Scientist: What surface of the target does this nanobody cover?

Colleague: A mostly helical stretch and an adjoining loop near the C-terminus of a DUF2513 domain-containing protein from Bacillota. The structures are computed, and each mutation's effect is inferred from those predictions rather than measured.

Scientist: Here is the target: MKIIRLNNDCVRDLLLAIEENVGLKEYMSIDSLQLKSYSQDDLQYTALKLEEAGYINAKVSKYLDGSMDIYIFSLTWNGHKFLDNIRDNNVWSKTKGIVSKFASVSLDVLEKVAAQVITNMISQQIGQ

And the starting nanobody, numbered sequentially rather than by an antibody scheme: EVQLVESGGGLVQAGGSLRLSCVASGITFNLVAMAWYRQPPGNERDWVATIIVEIPSYADSVKGRFTVSRDNAKNTLYLQMNSLEPEDTATYYCWDYISAIWGQGTLVTVSS

Computed backbone of the complex, before any changes:
Amino acid sequence: MKIIRLNNDCVRDLLLAIEENVGLKEYMSIDSLQLKSYSQDDLQYTALKLEEAGYINAKVSKYLDGSMDIYIFSLTWNGHKFLDNIRDNNVWSKTKGIVSKFASVSLDVLEKVAAQVITNMISQQIGQ
Amino acid sequence: EVQLVESGGGLVQAGGSLRLSCVASGITFNLVAMAWYRQPPGNERDWVATIIVEIPSYADSVKGRFTVSRDNAKNTLYLQMNSLEPEDTATYYCWDYISAIWGQGTLVTVSS
Repeated sequence: MKIIRLNNDCVRDLLLAIEENVGLKEYMSIDSLQLKSYSQDDLQYTALKLEEAGYINAKVSKYLDGSMDIYIFSLTWNGHKFLDNIRDNNVWSKTKGIVSKFASVSLDVLEKVAAQVITNMISQQIGQ
Repeated sequence: EVQLVESGGGLVQAGGSLRLSCVASGITFNLVAMAWYRQPPGNERDWVATIIVEIPSYADSVKGRFTVSRDNAKNTLYLQMNSLEPEDTATYYCWDYISAIWGQGTLVTVSS
């Protein structure tokens, strides 16, 4: 039995790849994004969770043998906001350090921690 | 600057209950990732409980007896301690993972 959990780096890398590669009025298969560091299971699971969370627009085609194709159309407005919070390497590194103390976290938890990390970094800059 | 102030400690008999509070002050923020630690007399500081967003976790020694919670409207983290044992005697500290700040501590003494 394979246990699939959200891979946090895959979340960020997939969002970045979508922003970079999926143009206006276009769509791409998730396989065409060339994210070779991740298994197909990780990529597909991550895309499904991002779509469920409202961060991307995607279409899923499921087949009788249990396989599926995922076609990516865009980042949503909330997807752009989330990506903007986590694209900075300092924010991302601190966010991962905090959430790594737990076996698995949802996208909601990841978003809330990242947002608070940013708020704290801004407050430290202003307080200086 | 963020400051954390614990309260609610005191002397209690074994089997009793206490609720600790940790109030955050300074620049306004949400208490997203917080923990309780304790330092028994003459010993190192030990992890007790953590809460991240809505998800708590506990050290094995306190599971089923302690409950961590928070009230973001009051900027307060709580630790409800039930069925206290003499081994729970310690100074209890709150910790904020985001700002990396400790509180000053509140002493809990559990007598037999």

So if I introduce Phe29Tyr + Ala33Phe + Ile98Val, does predicted binding go down? The binder's Phe29 and Ala33 graze target Gln116 and Ile98, respectively. Its own Ile98, in CDR3, packs against target Gln116, Val117 and Asn120, with a backbone hydrogen bond to Lys94.

Colleague: Yes, predicted binding drops sharply. No reliable pose emerges, so crowding at 33 or lost packing at 98 is only a guess.

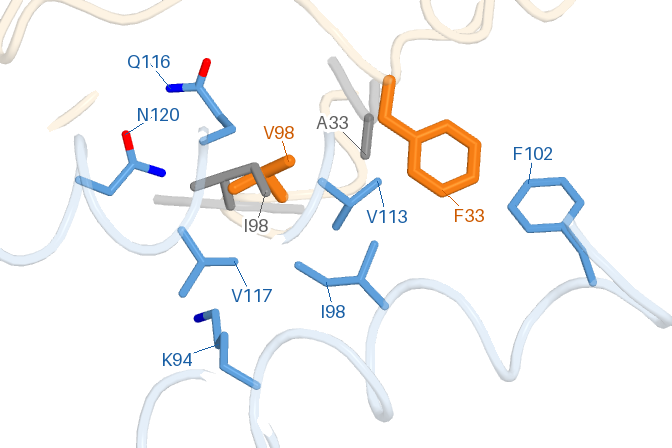
Binder Ile98Val and Ala33Phe near target Ile98, Gln116 and Val117, with old side chains gray, new ones orange and target residues blue. Dashes in these pictures mark polar contacts in a single prediction; only those that persist from model to model count as bonds in the text.

Scientist: Tighter or looser predicted binding after Ile27Glu + Val32Asp + Ile52Val? In CDR1, Ile27 touches target Ser123, and Val32 meets Val113 and Gln116. In CDR2, Ile52 lies against target Phe102, Val109 and Val113.

Colleague: Much looser, the model predicts, with no trustworthy pose. Putting charges at nonpolar contacts while shortening Ile52 may be too costly.

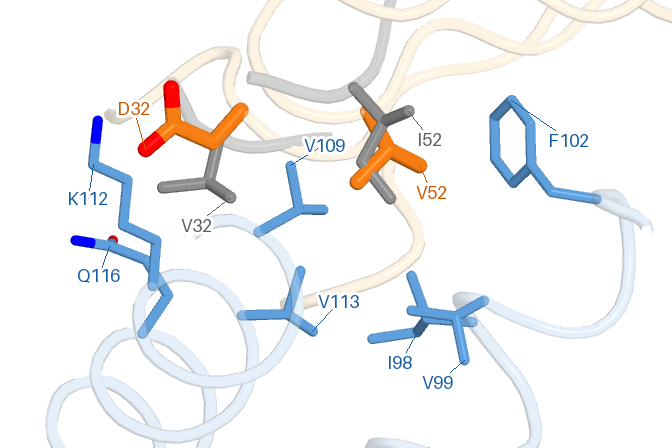
Binder Ile52Val and Val32Asp near target Phe102, Val109 and Val113.

Scientist: Compare Ala33Thr + Ile52Leu, at positions facing target Ile98 and the Phe102 patch, with the starting design. Which is predicted to bind more tightly?

Colleague: The starting design, by prediction. The variant's placement is uncertain, so contacts offer no explanation.

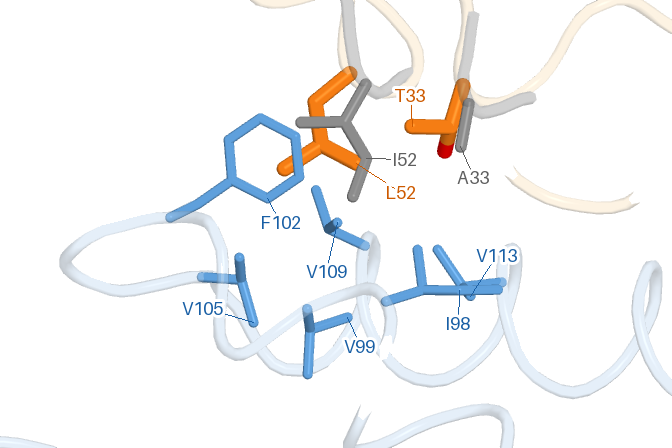
Binder Ile52Leu and Ala33Thr near target Ile98, Phe102 and Val109.

Scientist: Sort Thr50Val + Ile98Thr by predicted binding: stronger, weaker or no change? Binder Thr50 rests on target Phe102, and binder Ile98 on the helix around Val117.

Colleague: A far weaker predicted binder, again without a dependable pose. Threonine at 98 may offer that helix too little nonpolar surface.

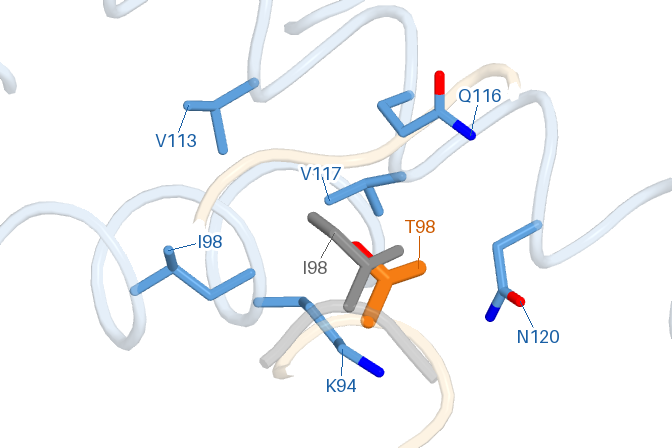
Binder Ile98Thr, overlaid on the earlier pose, near target Gln116, Val117 and Asn120.

Scientist: Does Phe29Tyr + Ile55Gln hurt or help? Phe29 only brushes target Gln116, and Ile55, in CDR2, brushes Val109.

Colleague: It helps predicted binding, making this the best design so far. Tyr29 packs against target Gln116, Thr119 and Asn120, while Gln55 grazes Phe102. A ring with a polar tip plausibly suits that polar helix face, though either mutation could contribute.

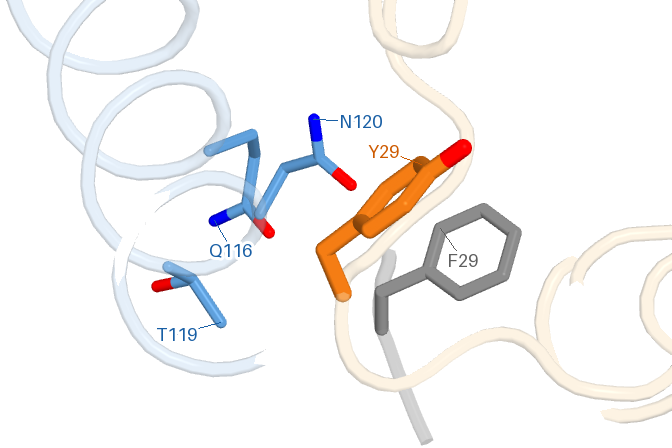
Binder Phe29Tyr beside target Gln116, Thr119 and Asn120.

Scientist: If I add Asn30Pro + Ile52Leu, does modelled binding fall? Asn30's backbone hydrogen-bonds to target Gln116, and Ile52 touches Phe102, Val109 and Val113.

Colleague: Yes, it is predicted to fall. Proline, which has no backbone NH, loses that bond, and Leu52 loses target Val113. Binder Thr28 and Tyr29 also lose contacts, suggesting that CDR1 shifts.

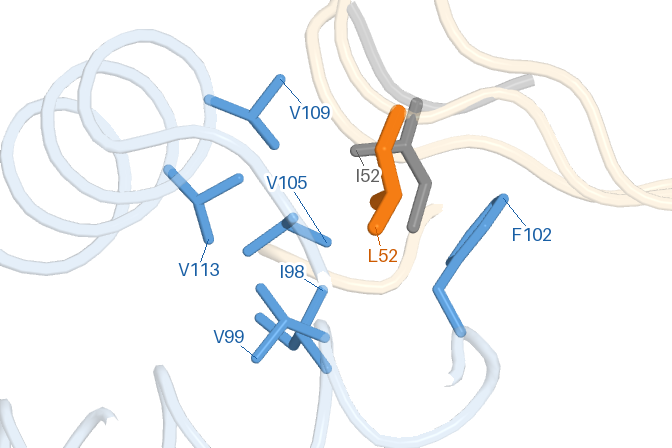
Binder Ile52Leu near target Phe102, Val109 and Val113.

Scientist: Is binding expected to be tighter or looser with Thr28Pro + Val32Leu + Ser99Ala? Thr28 hydrogen-bonds to target Ser123, Val32 contacts Val113 and Gln116, and Ser99 skims Asn120.

Colleague: Neither, really, in the prediction, so these aren't kept. Pro28 meets target Thr119, Leu32 trades Val113 for Lys112, and Ala99 still skims Asn120. New packing may be offset by lost hydrogen bonds from binder positions 28 and 30.

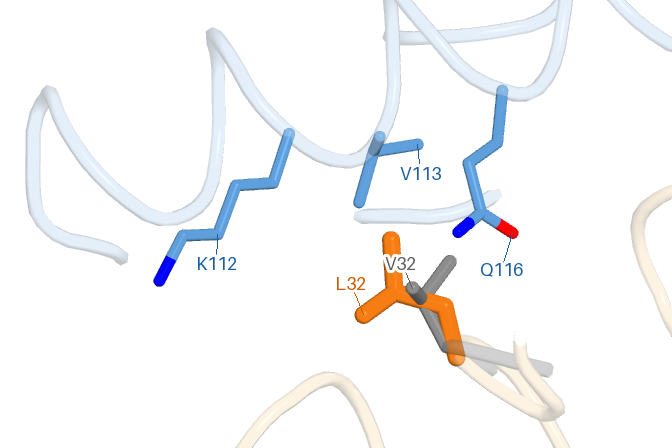
Binder Val32Leu beside target Lys112, Val113 and Gln116.

Scientist: Which is expected to bind more tightly, Tyr29Arg + Tyr97His or the best design so far? Tyr29 covers target Gln116, Thr119 and Asn120; Tyr97, in CDR3, lies on target Ile98 and Lys101.

Colleague: The best design so far is expected to. Arg29 keeps only target Thr119, and His97 loses Lys101, though its backbone bonds to Lys94. The tyrosines' broad rings probably pack better.

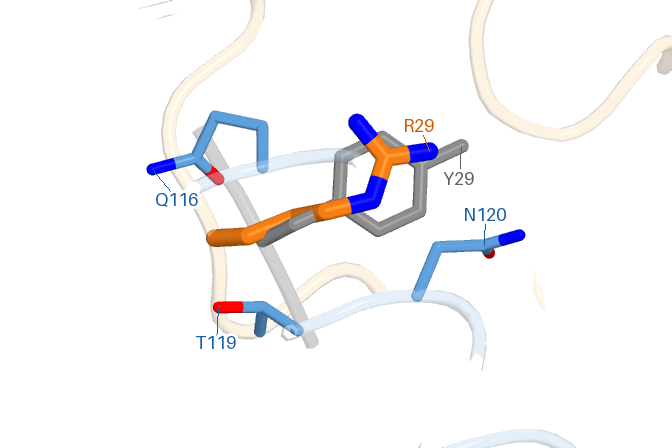
Binder Tyr29Arg near target Gln116, Thr119 and Asn120.

Scientist: Is Tyr29Gln + Ile52Tyr predicted to be stronger, weaker or unchanged? That replaces the ring by target Gln116 and the branched chain against Phe102, Val109 and Val113.

Colleague: Weaker, as modelled. Gln29 hardly reaches target Gln116. Tyr52 keeps those contacts and adds Val99, but binder Tyr97 loses target Ile98. Extra bulk at 52 apparently cannot make up for the losses, and may cause some.

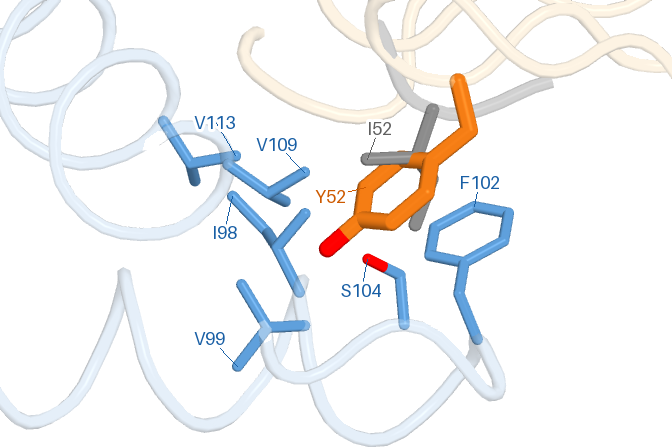
Binder Ile52Tyr near target Val99, Phe102, Val109 and Val113.

Scientist: Does Thr28Pro + Val32Leu + Pro56Thr hurt or help? Thr28 bonds to target Ser123, Val32 touches Val113 and Gln116, and Pro56, in CDR2, has no steady contact.

Colleague: It helps in the prediction, and all three carry forward. Pro28 packs against target Thr119 and Ser123, Leu32 against Gln116, and Thr56 grazes Phe102. Binder Gln55 gains a hydrogen bond to the backbone of target Ser104. The first two mutations gave no gain alongside Ser99Ala, so removing Pro56 may let CDR2 settle, though that isn't isolated.

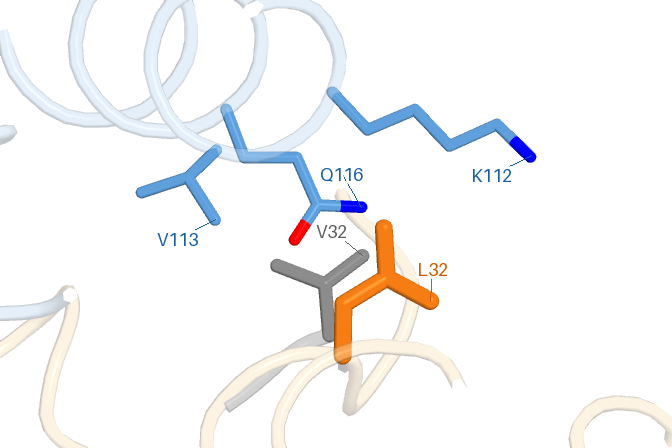
Binder Val32Leu near target Lys112, Val113 and Gln116.

Scientist: If I then introduce Asn30Asp + Val53Gly + Glu54Gly, does computed binding go down? Asn30 has its backbone bond to target Gln116, Val53 rests on Val109 and Lys112, and Glu54 touches nothing consistently.

Colleague: No, predicted binding holds about steady, and the best design so far stays. Asp30 keeps the bond, which needs only the backbone, and Gly54 stays clear. Gly53 gives up most of its contact, but binder Leu32 gains target Lys112 and Val113, perhaps compensating.

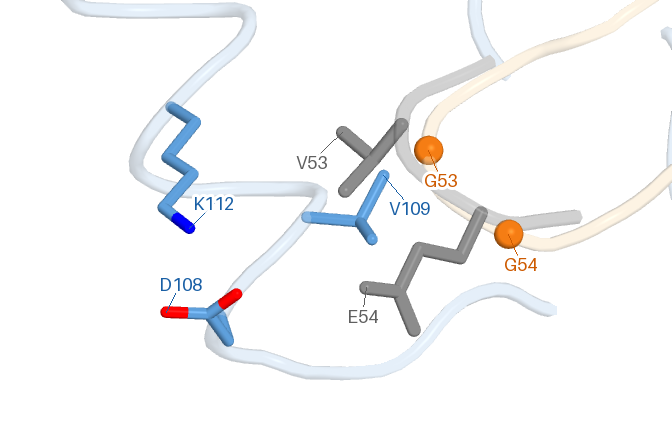
Binder Val53Gly and Glu54Gly near target Asp108, Val109 and Lys112.

Scientist: Tighter or looser modelled binding after Leu32Met + Ile98Thr? Leu32 contacts target Gln116. Binder Ile98 packs against Gln116, Val117 and Asn120, its backbone now bonding to Asn120.

Colleague: Far looser, by prediction. Met32 adds target Lys112, and Thr98 still touches Gln116 and Val117 and bonds to Asn120, while binder Tyr29 loses Asn120. The contacts hardly explain so large a drop, but every variant shortening binder Ile98 has fared badly.

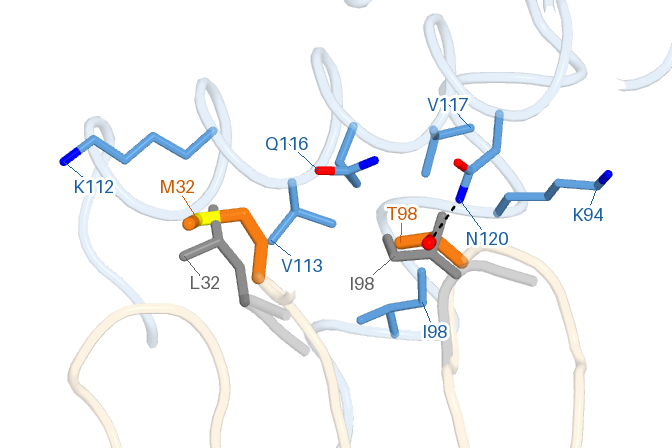
Binder Ile98Thr and Leu32Met near target Lys112, Gln116, Val117 and Asn120.

Scientist: Compare Val53Gly + Ser57Lys with the best design so far. Val53 leans on target Val109 and Lys112, and Ser57, in CDR2, on Phe102. Which is predicted to bind more tightly?

Colleague: The variant is predicted to, and becomes the best design so far. Lys57 stays on target Phe102 and hydrogen-bonds to the backbone of Lys101. Gly53 scarcely touches Val109, while binder Leu32 again gains Lys112 and Val113. Since Val53Gly appeared in a neutral variant, lysine's long reach is the likelier cause.

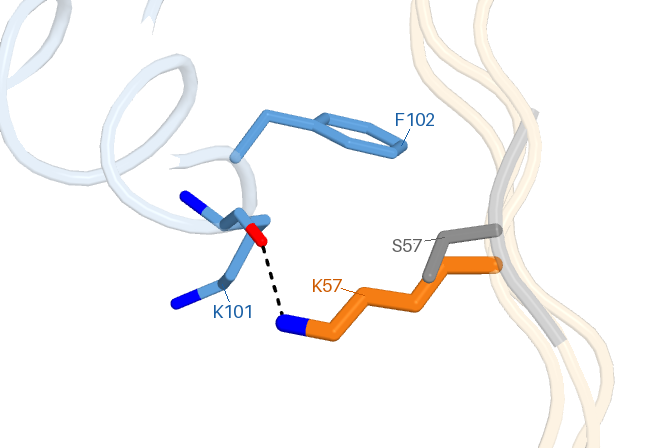
Binder Ser57Lys beside target Lys101 and Phe102.

Scientist: Sort Leu32Val + Thr50Lys + Gln55Gly by expected binding: stronger, weaker or no change? Leu32 spans target Lys112, Val113 and Gln116, and Thr50 touches Phe102. Gln55 packs against Phe102 and Val105 and bonds to Ser104's backbone.

Colleague: Much weaker in the model. Val32 loses target Lys112, and Gly55 makes no lasting contact. Lys50 bonds to target Lys101's backbone, but binder Lys57 loses that same bond. The grip on the target's loop probably suffers.

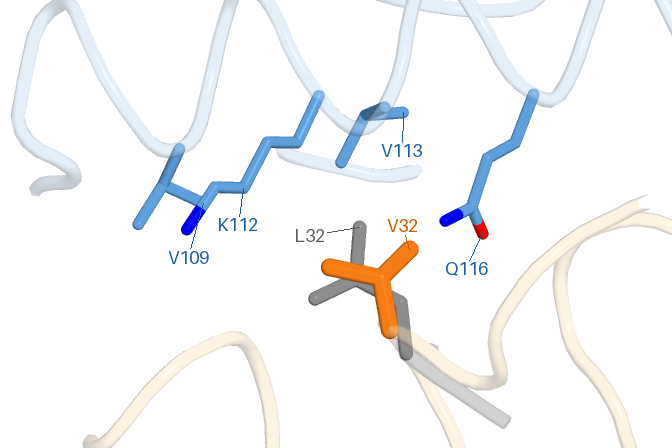
Binder Leu32Val near target Lys112, Val113 and Gln116.

Scientist: Does Ala33Asn + Tyr97Asn hurt or help? Ala33 lightly touches target Ile98, and Tyr97 covers that residue and Lys101.

Colleague: It hurts predicted binding greatly. Asn33 packs against target Ile98 and bonds to its backbone, but Asn97 only grazes it, and binder Ile52 loses both Ile98 and Lys101. Two polar amides seem a poor cover for this hydrophobic spot.

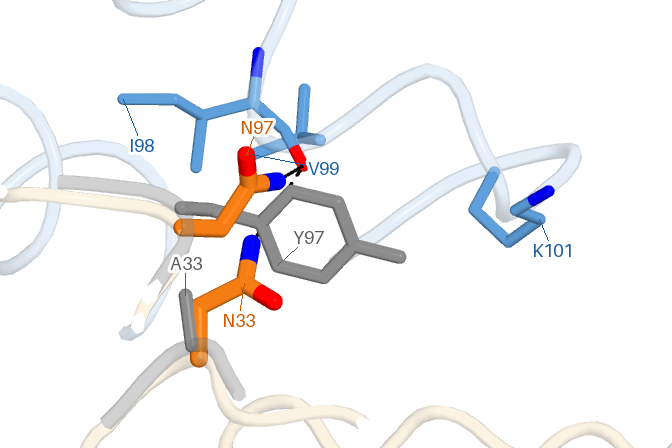
Binder Tyr97Asn and Ala33Asn near target Ile98, Val99 and Lys101.

Scientist: And if I introduce Ala33Gln + Gln55Leu, does predicted binding drop? Ala33 sits by target Ile98, and Gln55 against Phe102, Val105 and the Ser104 backbone.

Colleague: Yes, steeply, in the prediction. Leu55 keeps the packing, but its side chain cannot hydrogen-bond to target Ser104. Gln33 presses on target Ile98, and binder Ile52 and Tyr97 lose Lys101, perhaps through crowding.

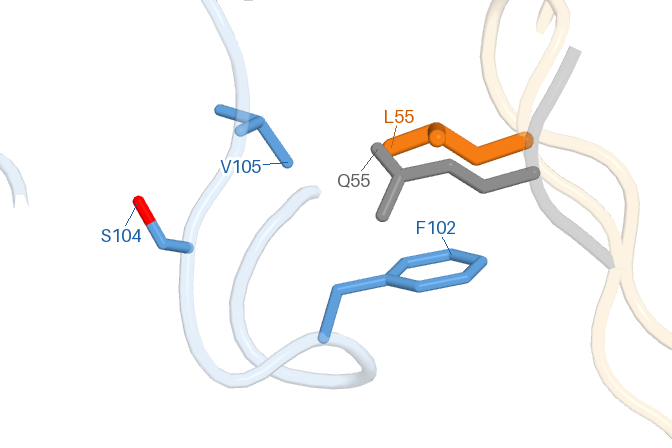
Binder Gln55Leu beside target Phe102, Ser104 and Val105.

Scientist: Which design is best overall?

Colleague: The one carrying Thr28Pro + Phe29Tyr + Val32Leu + Val53Gly + Ile55Gln + Pro56Thr + Ser57Lys. Its modelled interface is confident, and its predicted binding is far better than the starting design's.

Its sequence is: EVQLVESGGGLVQAGGSLRLSCVASGIPYNLLAMAWYRQPPGNERDWVATIIGEQTKYADSVKGRFTVSRDNAKNTLYLQMNSLEPEDTATYYCWDYISAIWGQGTLVTVSS

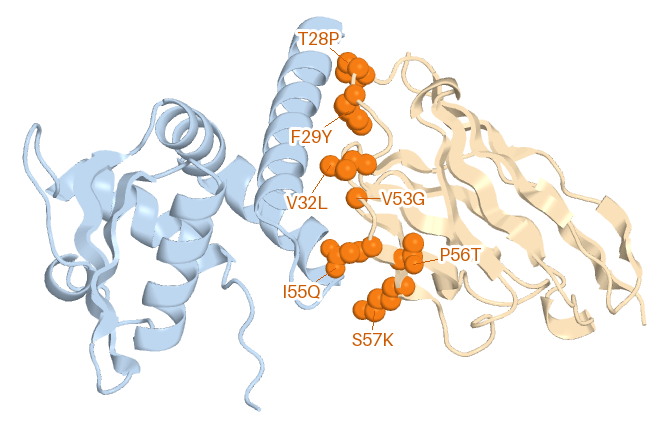
The final complex, with the target pale blue, the binder pale orange and mutated side chains as orange spheres.

Scientist: So what does this target want from a binder?

Colleague: The predictions favor a hydrophobic center with polar edges. Binder Ile52 and Tyr97 cover target Ile98 and Lys101, and binder Thr50 and Ile52 meet Phe102. Along the helix from target Lys112 to Asn120, they favor nonpolar Pro28, Leu32 and Ile98 on the binder, an aromatic Tyr29 and a backbone hydrogen bond from position 30. Around the target's Phe102 loop, they favor long polar side chains, binder Gln55 and Lys57, that reach its backbone.

They disfavor enlarging binder Ala33, shortening Ile98, replacing Thr50, Ile52 or either of those tyrosines, putting proline at 30, and removing Gln55's amide. Mutations always came in groups, so each preference remains an inference.